# Heavy- and light-chain replacements in an antibody Fv against an SRPBCC domain-containing protein

## The starting design and how it sits

The target is an SRPBCC domain-containing protein from *Paeniglutamicibacter*, and the binder is an antibody Fv. Both the structures and the outcomes below are a prediction model's view of the interface; nothing here is measured in a laboratory. Residues are numbered sequentially along each chain shown, not by an antibody scheme.

Target sequence: MIKPYGSLESTTDGVRITIERHTTHDPQQLWEAFTTAPGLAGWVGILRGSTEGGDLTFSMVEDDVEATPADVQILRCRAPHELSLSTVSEYGSWNLGWEISGTPGAGIIRFTQDLGPGEDPSSIGPGWEYYLERALVHLRGGDVTTVQWDQYYPALAPSYTTTDH

Starting design, heavy chain then light chain: VH: QVQLVESGGGSVQPGRSLRLSCEASGFTISSYNMHWVRQPPGKGLEWVSSILADSGTTAYADSVKGRFTISRDNARNSLYLQMNSLRLEDTAFYYCAKGFPFFGFVSRLMRYWGQGTLVTVSS VL: QSVLTQPPSASGTPGQRVTISCSGSSSISDKVDIYWYQQLPGTAPKLLIYRNSDRLSGVPDRFSGSRSGTSASLAISGLRSEDEADYYCAADLRSPDEIAVFGTGTKVTVL

The two are predicted to dock like this:
């Protein structure tokens, strides 16, 4: 049974997923892994296009299958510390944040996702727990396919279930 | 390695029941959409039923609705199809199938298939 | 009733190109993606093409998918004897009541 690193908190319009990982990597290594096309390709998927072209898209990849591409809009970028962005596809939109801090050899990555009233965190939270573990395996030169989706979902879904008000 | 092994097929008379089983290995069935698809001998593929990973929601083709029930047993990592009130037209190979990865959404279609088990309904 | 219609058969000699059509009934949205499965004799189906034209790793590039409106097509170039199989298009209907529909199937014969 995998132990969750993340949590839910209430926001004005819904909930926020927050997942924080403490690593042995430099903050610059984390920044490159989470914000560049070569970095992302090692653990999560394919970034295409450019910010200048206005045609930036992203597709998650797993089990040799590329998911539906999403259009990416960069909302804030302060390298090597902060990136916030939105994605839009035919299946909806996501509002994502990445914060990187810490010291050399002790980098910290904090992921956030803001969810609206119709969005269900119980599958999204486990999904990001799964992919963040793949990222850390990739950074240490390991095989990301050793990280199994089955260990995260539905197992972690209760940890990402909203409390009734 | 993904493996799906169907069992429980056989010959029965119309109006009788059968229960098909599909034992999964190399993955956990509750983490994926799972399906039954059938193929009458010499004919095409027909979707029969699905159980979805997210909520355990079930769906059935109109031709089997009310007669067939899909279920899973997470402790045995097995998928089942309870087939009641069998008819001649239910004669087919029945395939168990595993869906695509859930996160990142691709589709609810079948990614990996078992080898099938034959159900024959005849007088 | 959602239906995907394919020709019942297609044939060619080794090295030729064979094309299989897949036409959706009016109840199938033109935004629904088409998938292609190969079924070798005596075996279970396996996925070749997902989302109209995307080829799985390990599938030869002589298999290609395309989509125009409610119609889709699978082309097999450089036809080989091991390509002799049944081919099915399929769609995720994006409905709570109907998950999937398969095409009527096409038997490809290598002459």
């Amino acid at each position: 049974m995998i132990k969750p690193y993340g949590s839910l908190e209430s926001t004005t319009d819904g909930v926020r997923i927050t997942i924080e990982r403490h690593t042995t990597h430099d903050p610059q290594q984390l920044w490159e892994a989470f914000t560049t096309a070569p970095g992302l390709a090692g653990w999560v998927g394919i970034l295409r296009g450019s910010t200048e072209g206005g045609d930036l898209t992203f597709s998650m990849v797993e089990d040799d299958v590329e998911a539906t591409p999403a259009d990416v809009q960069i909302l804030r970028c302060r390298a090597p510390h902060e990136l916030s962005l939105s994605t839009v596809s035919e299946y909806g939109s996501w509002n994502l944040g990445w914060e990187i801090s810490g010291t050399p050899g002790a980098g910290i990555i904090r992921f956030t996702q803001d969810l609206g009233p119709g969005e269900d965190p119980s599958s999204i939270g486990p999904g990001w727990e799964y992919y963040l573990e793949r990222a850390l395996v990739h950074l240490r030169g390991g095989d990301v396919t050793t990280v199994q989706w089955d260990q995260y979902y539905p197992a972690l879904a209760p940890s990402y279930t909203t409390t009734d008000h | 390695q993904v493996q799906l092994v169907e069992s429980g097929g056989g010959s029965v008379q119309p109006g009788r029941s059968l229960r098909l089983s599909c034992e999964a290995s190399g993955f956990t069935i509750s983490s994926y959409n799972m399906h039954w698809v059938r193929q009458p001998p010499g004919k095409g593929l027909e979707w029969v039923s699905s159980i979805l990973a997210d909520s355990g929601t079930t769906a059935y083709a109109d031709s089997v609705k009310g007669r067939f029930t899909i279920s899973r047993d997470n402790a045995r990592n097995s998928l089942y199809l309870q087939m009641n009130s069998l008819r001649l037209e239910d004669t087919a190979f029945y395939y168990c199938a595993k869906g695509f990865p859930f996160f990142g959404f691709v589709s609810r279609l079948m990614r990996y298939w078992g080898q099938g088990t034959l159900v024959t309904v005849s007088s | 009733q959602s239906v995907l219609t394919q020709p019942p058969s297609a044939s060619g000699t080794p090295g030729q190109r064979v094309t299989i059509s897949c036409s959706g009934s009016s109840s199938i949205s033109d935004k629904v993606d088409i998938y292609w499965y190969q079924q070798l004799p005596g075996t279970a189906p396996k996925l070749l093409i997902y989302r109209n034209s995307d080829r799985l790793s390990g599938v030869p590039d002589r298999f290609s998918g395309s989509r125009s409106g409610t119609s889709a097509s699978l082309a097999i170039s450089g036809l080989r004897s091991e390509d002799e199989a049944d081919y099915y298009c399929a769609a995720d209907l994006r409905s709570p009541d109907e998950i999937a529909v398969f095409g009527t199937g096409t038997k490809v014969t290598v002459l």

The heavy chain makes most of the modelled contacts. Phe103, in CDR-H3, sits among target residues Met60, Trp94, Ile124, Gly127, Trp128, Tyr131 and Trp149. CDR-H1 lies along target Trp149, Asp150, Tyr153 and Pro154, while heavy-chain Arg111 and Tyr112 engage target Asp63. The light chain covers the acidic edge around target Asp64, Glu66 and Glu90. Each step below is compared with the current lead, the best design so far.

## Heavy-chain Ser31 to Thr and Arg111 to Leu

Ser31, in CDR-H1, hydrogen-bonds through its backbone to target Trp149 and through its side chain to the backbone of Tyr153, and it packs against Asp150. Arg111, in CDR-H3, forms a salt bridge with target Asp63. With both replacements, binding is predicted to weaken greatly, and the current lead stays as it is. The model no longer places either residue reliably. Leu cannot pair with Asp63, which probably contributes, but the two effects are not separated.

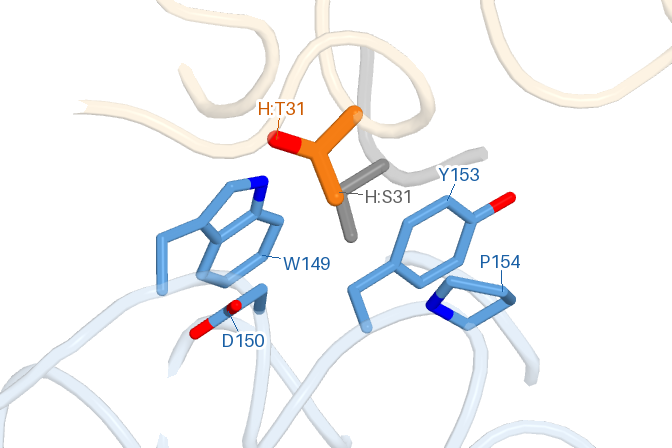
Heavy-chain Ser31 to Thr, with the old side chain gray, the new one orange and target Trp149, Asp150, Tyr153 and Pro154 blue. Here and below, any dashes link polar atoms that lie close in one sampled model; the discussion ignores those that don't recur across predictions.

## Heavy-chain Thr28 to Phe, Gly104 to Pro and Phe105 to Trp, with light-chain Ser57 to Phe

Thr28 hydrogen-bonds to target Asp150 through both backbone and side chain. Gly104 only grazes Met60, Ala67 and Thr68, Phe105 packs on Tyr91, and light-chain Ser57 makes a backbone hydrogen bond to Asp64. Predicted binding is greatly reduced by the four replacements, so none is kept. Phe28 retains only the backbone hydrogen bond and packing, Phe57 loses its hydrogen bond, and heavy-chain Tyr32 loses its own to Asp150. Pro104 gains packing on Met60, Glu62, Ala67 and Tyr131, and Trp105 still meets Tyr91. Lost polar contacts with acidic residues may outweigh the added bulk.

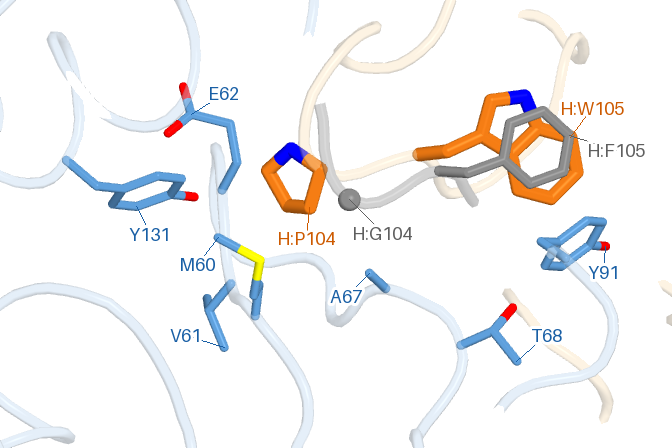
Heavy-chain Phe105 to Trp and Gly104 to Pro, with target Met60, Val61, Glu62, Ala67, Thr68, Tyr91 and Tyr131.

## Heavy-chain Phe100 to Leu, Phe102 to His and Arg111 to Lys, with light-chain Asp92 to His

Phe100 packs on target Val65, and Phe102 on Ser123, Trp149 and Tyr153. Arg111 holds its salt bridge with Asp63, while light-chain Asp92 has no steady contact. Together the replacements are predicted to strengthen binding, and all four carry forward into a new current lead. Leu100 reaches Asp63 as well as Val65, and Lys111 keeps the salt bridge while adding packing and a hydrogen bond to the Asp63 backbone. His102 merely skims its old neighbors, and His92 still touches nothing steadily. Elsewhere, Pro101 gains Trp149, but Val106 loses Val65 and Ala67, and light-chain Arg94 loses its salt bridge with Glu90. Retaining a positive charge at 111 suits Asp63, though the gain belongs to the group.

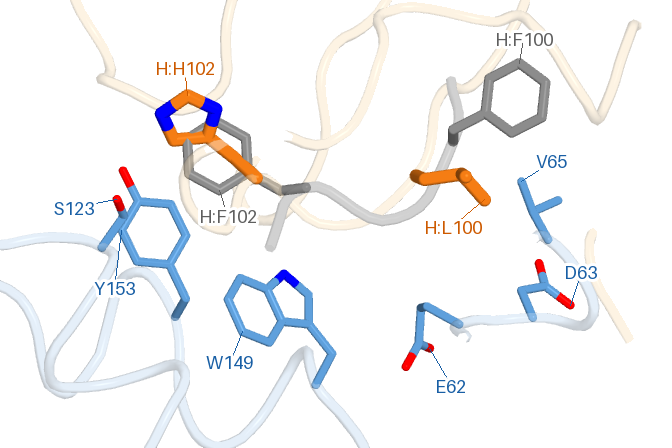
Heavy-chain Phe102 to His and Phe100 to Leu, with target Glu62, Asp63, Val65, Ser123, Trp149 and Tyr153.

## Heavy-chain His102 to Tyr and light-chain Tyr50 to Thr

His102 lightly touches target Ser123, Trp149 and Tyr153. Light-chain Tyr50, a framework residue, packs on Val65 and Glu66 and hydrogen-bonds to the Glu66 backbone. Predicted binding is essentially unchanged, and the current lead is retained. Tyr102 turns to Val65 and Ala67, bonding to the backbone of the former and packing on the latter. Thr50 keeps only Val65, while light-chain Ser57 exchanges packing on Asp64 for hydrogen bonds to it. Gains and losses may roughly cancel.

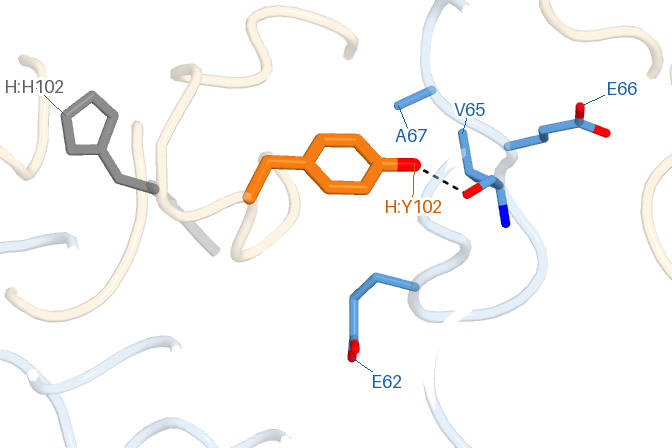
Heavy-chain His102 to Tyr, with the old binder laid onto the new pose and target Glu62, Val65, Glu66 and Ala67.

## Heavy-chain Phe103 to Tyr and light-chain Lys31 to Glu

Phe103 still fills its broad site between target Met60 and Trp149. Light-chain Lys31, in CDR-L1, just brushes Glu90. This pair is predicted to weaken binding, and neither replacement is adopted. Tyr103 holds Trp94, Gly127 and Trp149 and picks up Ser123, but gives up Met60, Ile124, Trp128 and Tyr131. Glu31 has no steady contact, although light-chain Arg94 now packs on Glu90. A polar hydroxyl probably fits poorly in so nonpolar a site, with the light-chain change as a possible second cause.

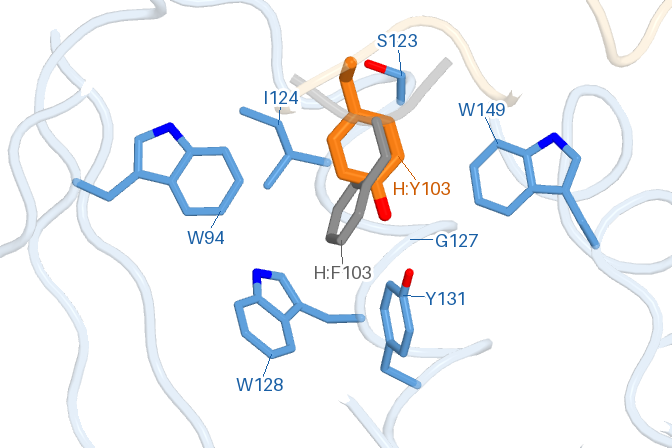
Heavy-chain Phe103 to Tyr, with target Trp94, Ser123, Ile124, Gly127, Trp128, Tyr131 and Trp149.

## Heavy-chain Phe105 to Thr and light-chain Arg51 to Trp

In the current lead, Phe105 packs on target Ala67, Tyr91 and Trp94. Light-chain Arg51, in CDR-L2, forms a salt bridge with Glu66, hydrogen-bonds to the backbones of Glu66 and Ala67, and packs along to Pro69. Predicted binding is reduced, and the lead keeps both original residues. Thr105 gains a hydrogen bond to Thr68 but packs only on Tyr91. Trp51 keeps a hydrogen bond to the Glu66 backbone and much of the packing, yet has no charge to pair with Glu66. That missing charge and the smaller side chain at 105 are both plausible causes.

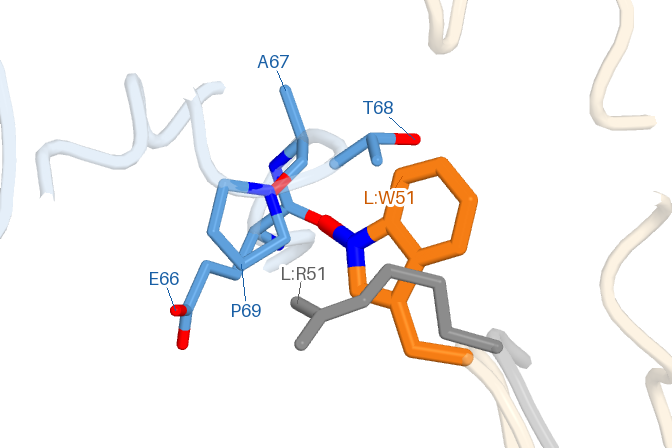
Light-chain Arg51 to Trp, with target Glu66, Ala67, Thr68 and Pro69.

## Heavy-chain Leu100 to Arg, Phe103 to Ile and Lys111 to Thr, with light-chain Asp33 to Pro

Leu100 packs on target Asp63 and Val65, Phe103 fills its aromatic-lined site, and Lys111 pairs with Asp63. Light-chain Asp33 hydrogen-bonds to Thr68 but lies near the like-charged Glu90. The combination is predicted to weaken binding greatly, and the current lead stands. Arg100 does form a salt bridge with Glu62, but Ile103 keeps only Gly127, Tyr131 and Trp149, and Thr111 loses Asp63 altogether. Heavy-chain Tyr112 also leaves Asp63, and Pro33 only packs on Thr68. One new salt bridge apparently does not repay these losses.

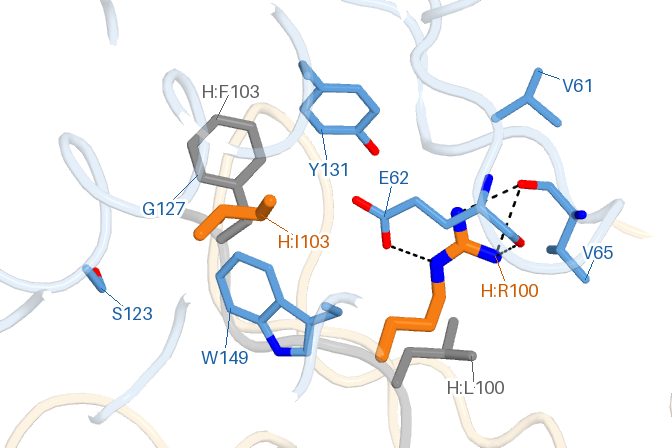
Heavy-chain Phe103 to Ile and Leu100 to Arg, with target Val61, Glu62, Val65, Ser123, Gly127, Tyr131 and Trp149.

## Heavy-chain Ser31 to Lys and Phe103 to Leu

Ser31 retains its hydrogen bonds to target Trp149 and Tyr153, and Phe103 its wide packing. Changing both leaves predicted binding far weaker, and neither change is carried forward. The model offers no dependable position for Lys31 or Leu103, so contacts cannot explain the result. Leu is nonpolar but smaller than Phe and not aromatic, which may leave the site underfilled.

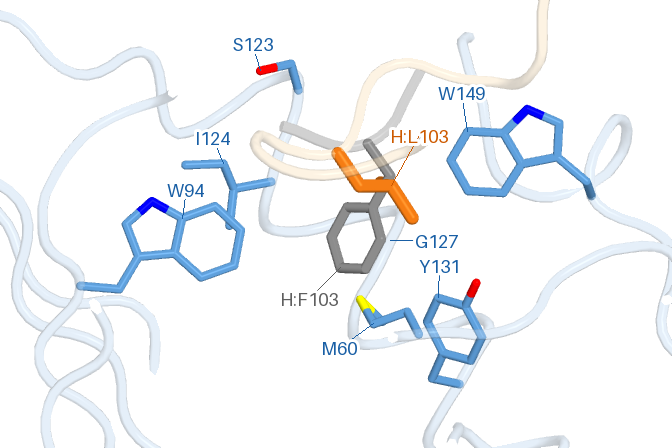
Heavy-chain Phe103 to Leu, with target Met60, Trp94, Ser123, Ile124, Gly127, Tyr131 and Trp149.

## Light-chain Asp33 to Glu and Ser57 to Thr

Asp33 hydrogen-bonds to target Thr68 close to Glu90, and Ser57 packs on Asp64. Predicted binding is about the same after both replacements, and the current lead remains in place. Glu33 and Thr57 reproduce the contacts of the residues they replace, as might be expected of such conservative changes.

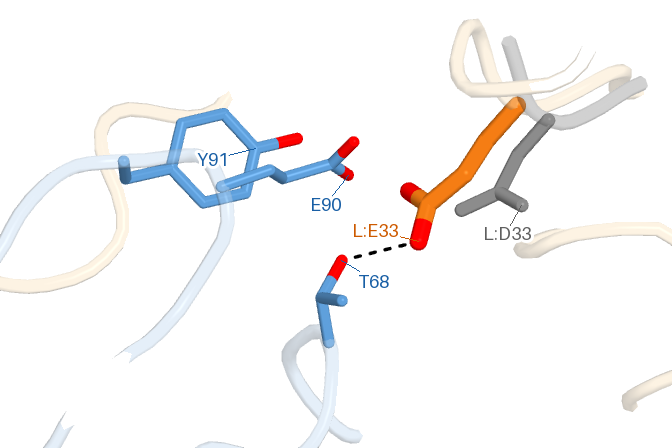
Light-chain Asp33 to Glu, with target Thr68, Glu90 and Tyr91.

## Heavy-chain Tyr32 to Ser and Leu109 to Pro

Tyr32, in CDR-H1, packs on target Trp149 and Asp150 and hydrogen-bonds to Asp150. Leu109, in CDR-H3, barely meets Val65. The pair is predicted to weaken binding greatly, so the lead is unaltered. Neither new residue settles into a trustworthy position. Ser is too small to replace the aromatic packing of Tyr, a likely though unisolated cause.

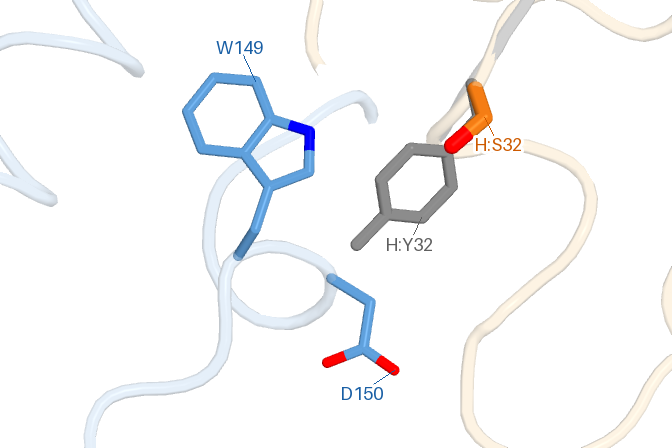
Heavy-chain Tyr32 to Ser, with target Trp149 and Asp150.

## Heavy-chain Tyr32 to Arg and light-chain Lys31 to Asn

Tyr32 again starts with packing on target Trp149 and Asp150 plus a hydrogen bond to the latter, and light-chain Lys31 with a faint touch on Glu90. Predicted binding drops sharply, and the current lead holds. Arg32 packs on Trp149 and forms a salt bridge with Asp150, but heavy-chain Ser31 loses its hydrogen bond to the Tyr153 backbone and its packing on Asp150, gaining a hydrogen bond to Asp150 instead. Asn31 has no steady contact. The disturbance at Ser31 may matter, but the contacts do not fully explain so large a loss.

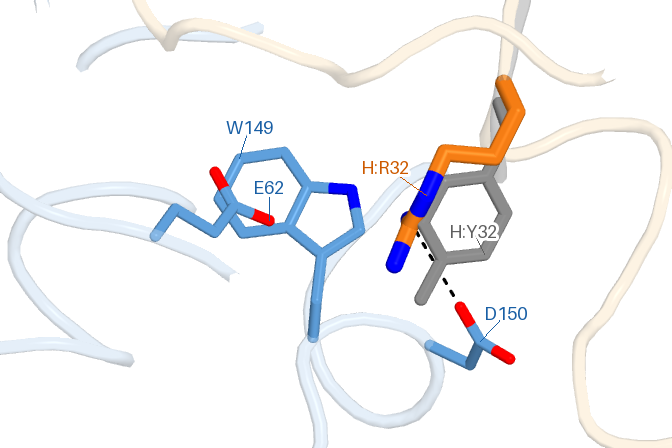
Heavy-chain Tyr32 to Arg, with target Glu62, Trp149 and Asp150.

## Heavy-chain Asp54 to Val and Gly104 to Thr

Asp54, in CDR-H2, barely reaches target Tyr153, and Gly104 glances off Trp94 and Ser123. Predicted binding is improved, and both replacements join the earlier four in a new current lead. Val54 packs on Ser123 and Thr104 on Glu62. Nearby, His102 gains a hydrogen bond to the Ser123 backbone and packing on Trp149, and Val106 regains Val65. Heavy-chain Ala53 loses a backbone hydrogen bond to Tyr153, and light-chain Arg51 loses Pro69. Turning two weakly placed residues into packing ones probably helps, but their shares are unknown.

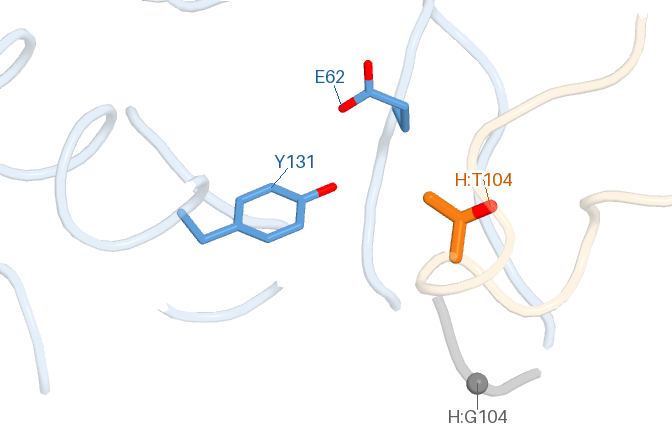
Heavy-chain Gly104 to Thr, with the old binder laid onto the new pose and target Glu62 and Tyr131.

## Heavy-chain Ser31 to Val, Tyr32 to Leu and Tyr112 to Ser, with light-chain Arg51 to Leu

Ser31 and Tyr32 bond to target Trp149, Asp150 and Tyr153, Tyr112 hydrogen-bonds to Asp63, and light-chain Arg51 pairs with Glu66. Replacing all four is predicted to weaken binding by a wide margin, and the current lead is kept. None of the new residues has a reliable modelled position. Val and Leu cannot make the side-chain hydrogen bonds or salt bridge they displace, a probable factor.

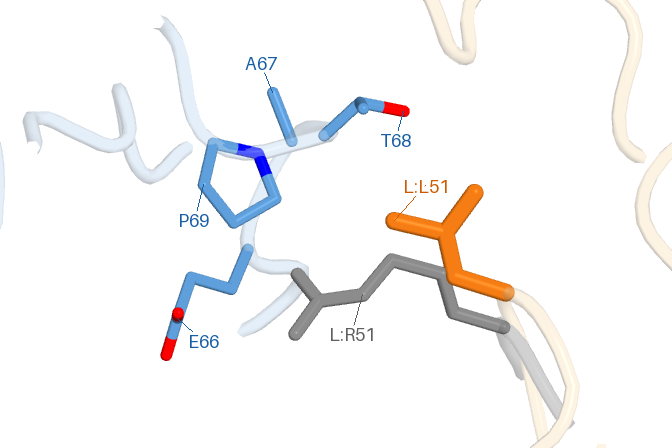
Light-chain Arg51 to Leu, with target Glu66, Ala67, Thr68 and Pro69.

## Heavy-chain Tyr32 to Glu and Phe103 to Lys

Tyr32 contacts target Trp149 and Asp150, and Phe103 occupies its largely nonpolar site. Both replacements introduce charge. Predicted binding is much reduced, and the lead does not change. The model cannot settle either side chain. Glu32 would bring negative charge toward Asp150, and Lys103 would place a charge among aromatic residues; either could be responsible.

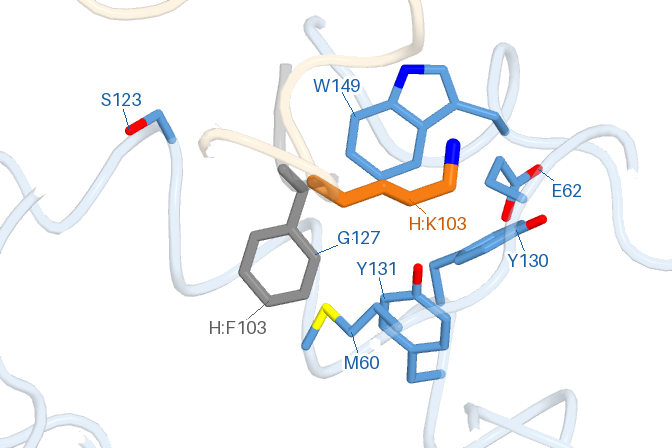
Heavy-chain Phe103 to Lys, with target Met60, Glu62, Ser123, Gly127, Tyr130, Tyr131 and Trp149.

## Heavy-chain Leu100 to Tyr, with light-chain Leu56 to Gln, Ser57 to His and Arg94 to Lys

Leu100 packs on target Asp63 and Val65, light-chain Leu56 brushes Asp64 and Val65, Ser57 packs on Asp64, and Arg94 packs on Tyr91. This set is predicted to weaken binding, and the current lead is left intact. Tyr100 adds Glu62, Gln56 stays marginal, and His57 still packs on Asp64. Lys94 trades Tyr91 for a hydrogen bond to the Glu90 backbone, while light-chain Arg51 regains Pro69. With most contacts kept or gained, the modelled interface offers no clear reason.

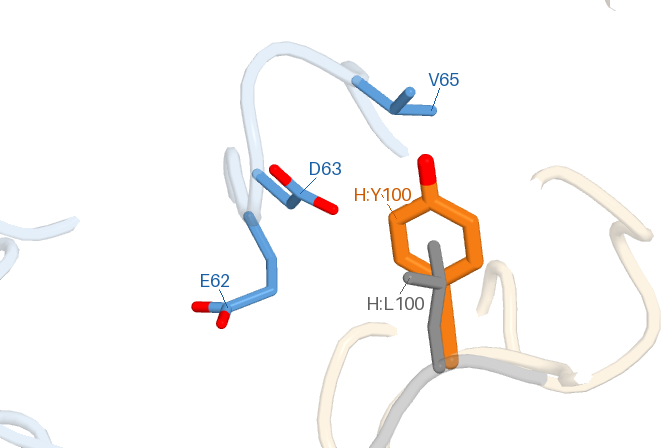
Heavy-chain Leu100 to Tyr, with target Glu62, Asp63 and Val65.

## The final design

The overall best is the lead formed by Asp54 to Val and Gly104 to Thr. It also carries heavy-chain Phe100 to Leu, Phe102 to His and Arg111 to Lys, and light-chain Asp92 to His. Its predicted binding is far stronger than that of the starting design.

Final design, heavy chain then light chain: VH: QVQLVESGGGSVQPGRSLRLSCEASGFTISSYNMHWVRQPPGKGLEWVSSILAVSGTTAYADSVKGRFTISRDNARNSLYLQMNSLRLEDTAFYYCAKGLPHFTFVSRLMKYWGQGTLVTVSS VL: QSVLTQPPSASGTPGQRVTISCSGSSSISDKVDIYWYQQLPGTAPKLLIYRNSDRLSGVPDRFSGSRSGTSASLAISGLRSEDEADYYCAAHLRSPDEIAVFGTGTKVTVL

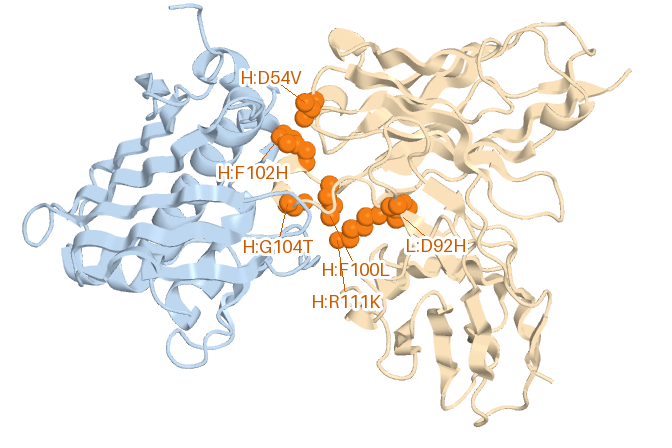
The whole final complex, with the target pale blue, the binder pale orange and the side chains that differ from the start as orange spheres.

## What this target wants from a binder

The predictions favor a large, nonpolar aromatic side chain at heavy-chain 103, facing target Met60, Trp94, Trp128 and Trp149. Tyr, Ile, Leu and Lys there all accompany losses, though always beside other changes. They also favor keeping heavy-chain Ser31 and Tyr32 against target Trp149, Asp150 and Tyr153: every set that alters either is predicted to be far weaker, even when Arg32 gains a salt bridge.

A positive charge at heavy-chain 111 suits target Asp63. Lys appears in an improved set, while Leu and Thr appear in much weaker ones. Light-chain Arg51 similarly suits Glu66, with Trp and Leu both in weakened sets. Heavy-chain Leu100, Val54 and Thr104 belong to improved combinations, but their separate worth is untested. The light-chain changes Asp33 to Glu and Ser57 to Thr appear tolerated together, as do heavy-chain His102 to Tyr and light-chain Tyr50 to Thr.

What the predictions advise against is shrinking or charging the aromatic anchor at 103, disturbing CDR-H1, or removing positive charge opposite the target's acidic residues. A new contact, even a salt bridge, is no assurance of stronger predicted binding when established ones are lost.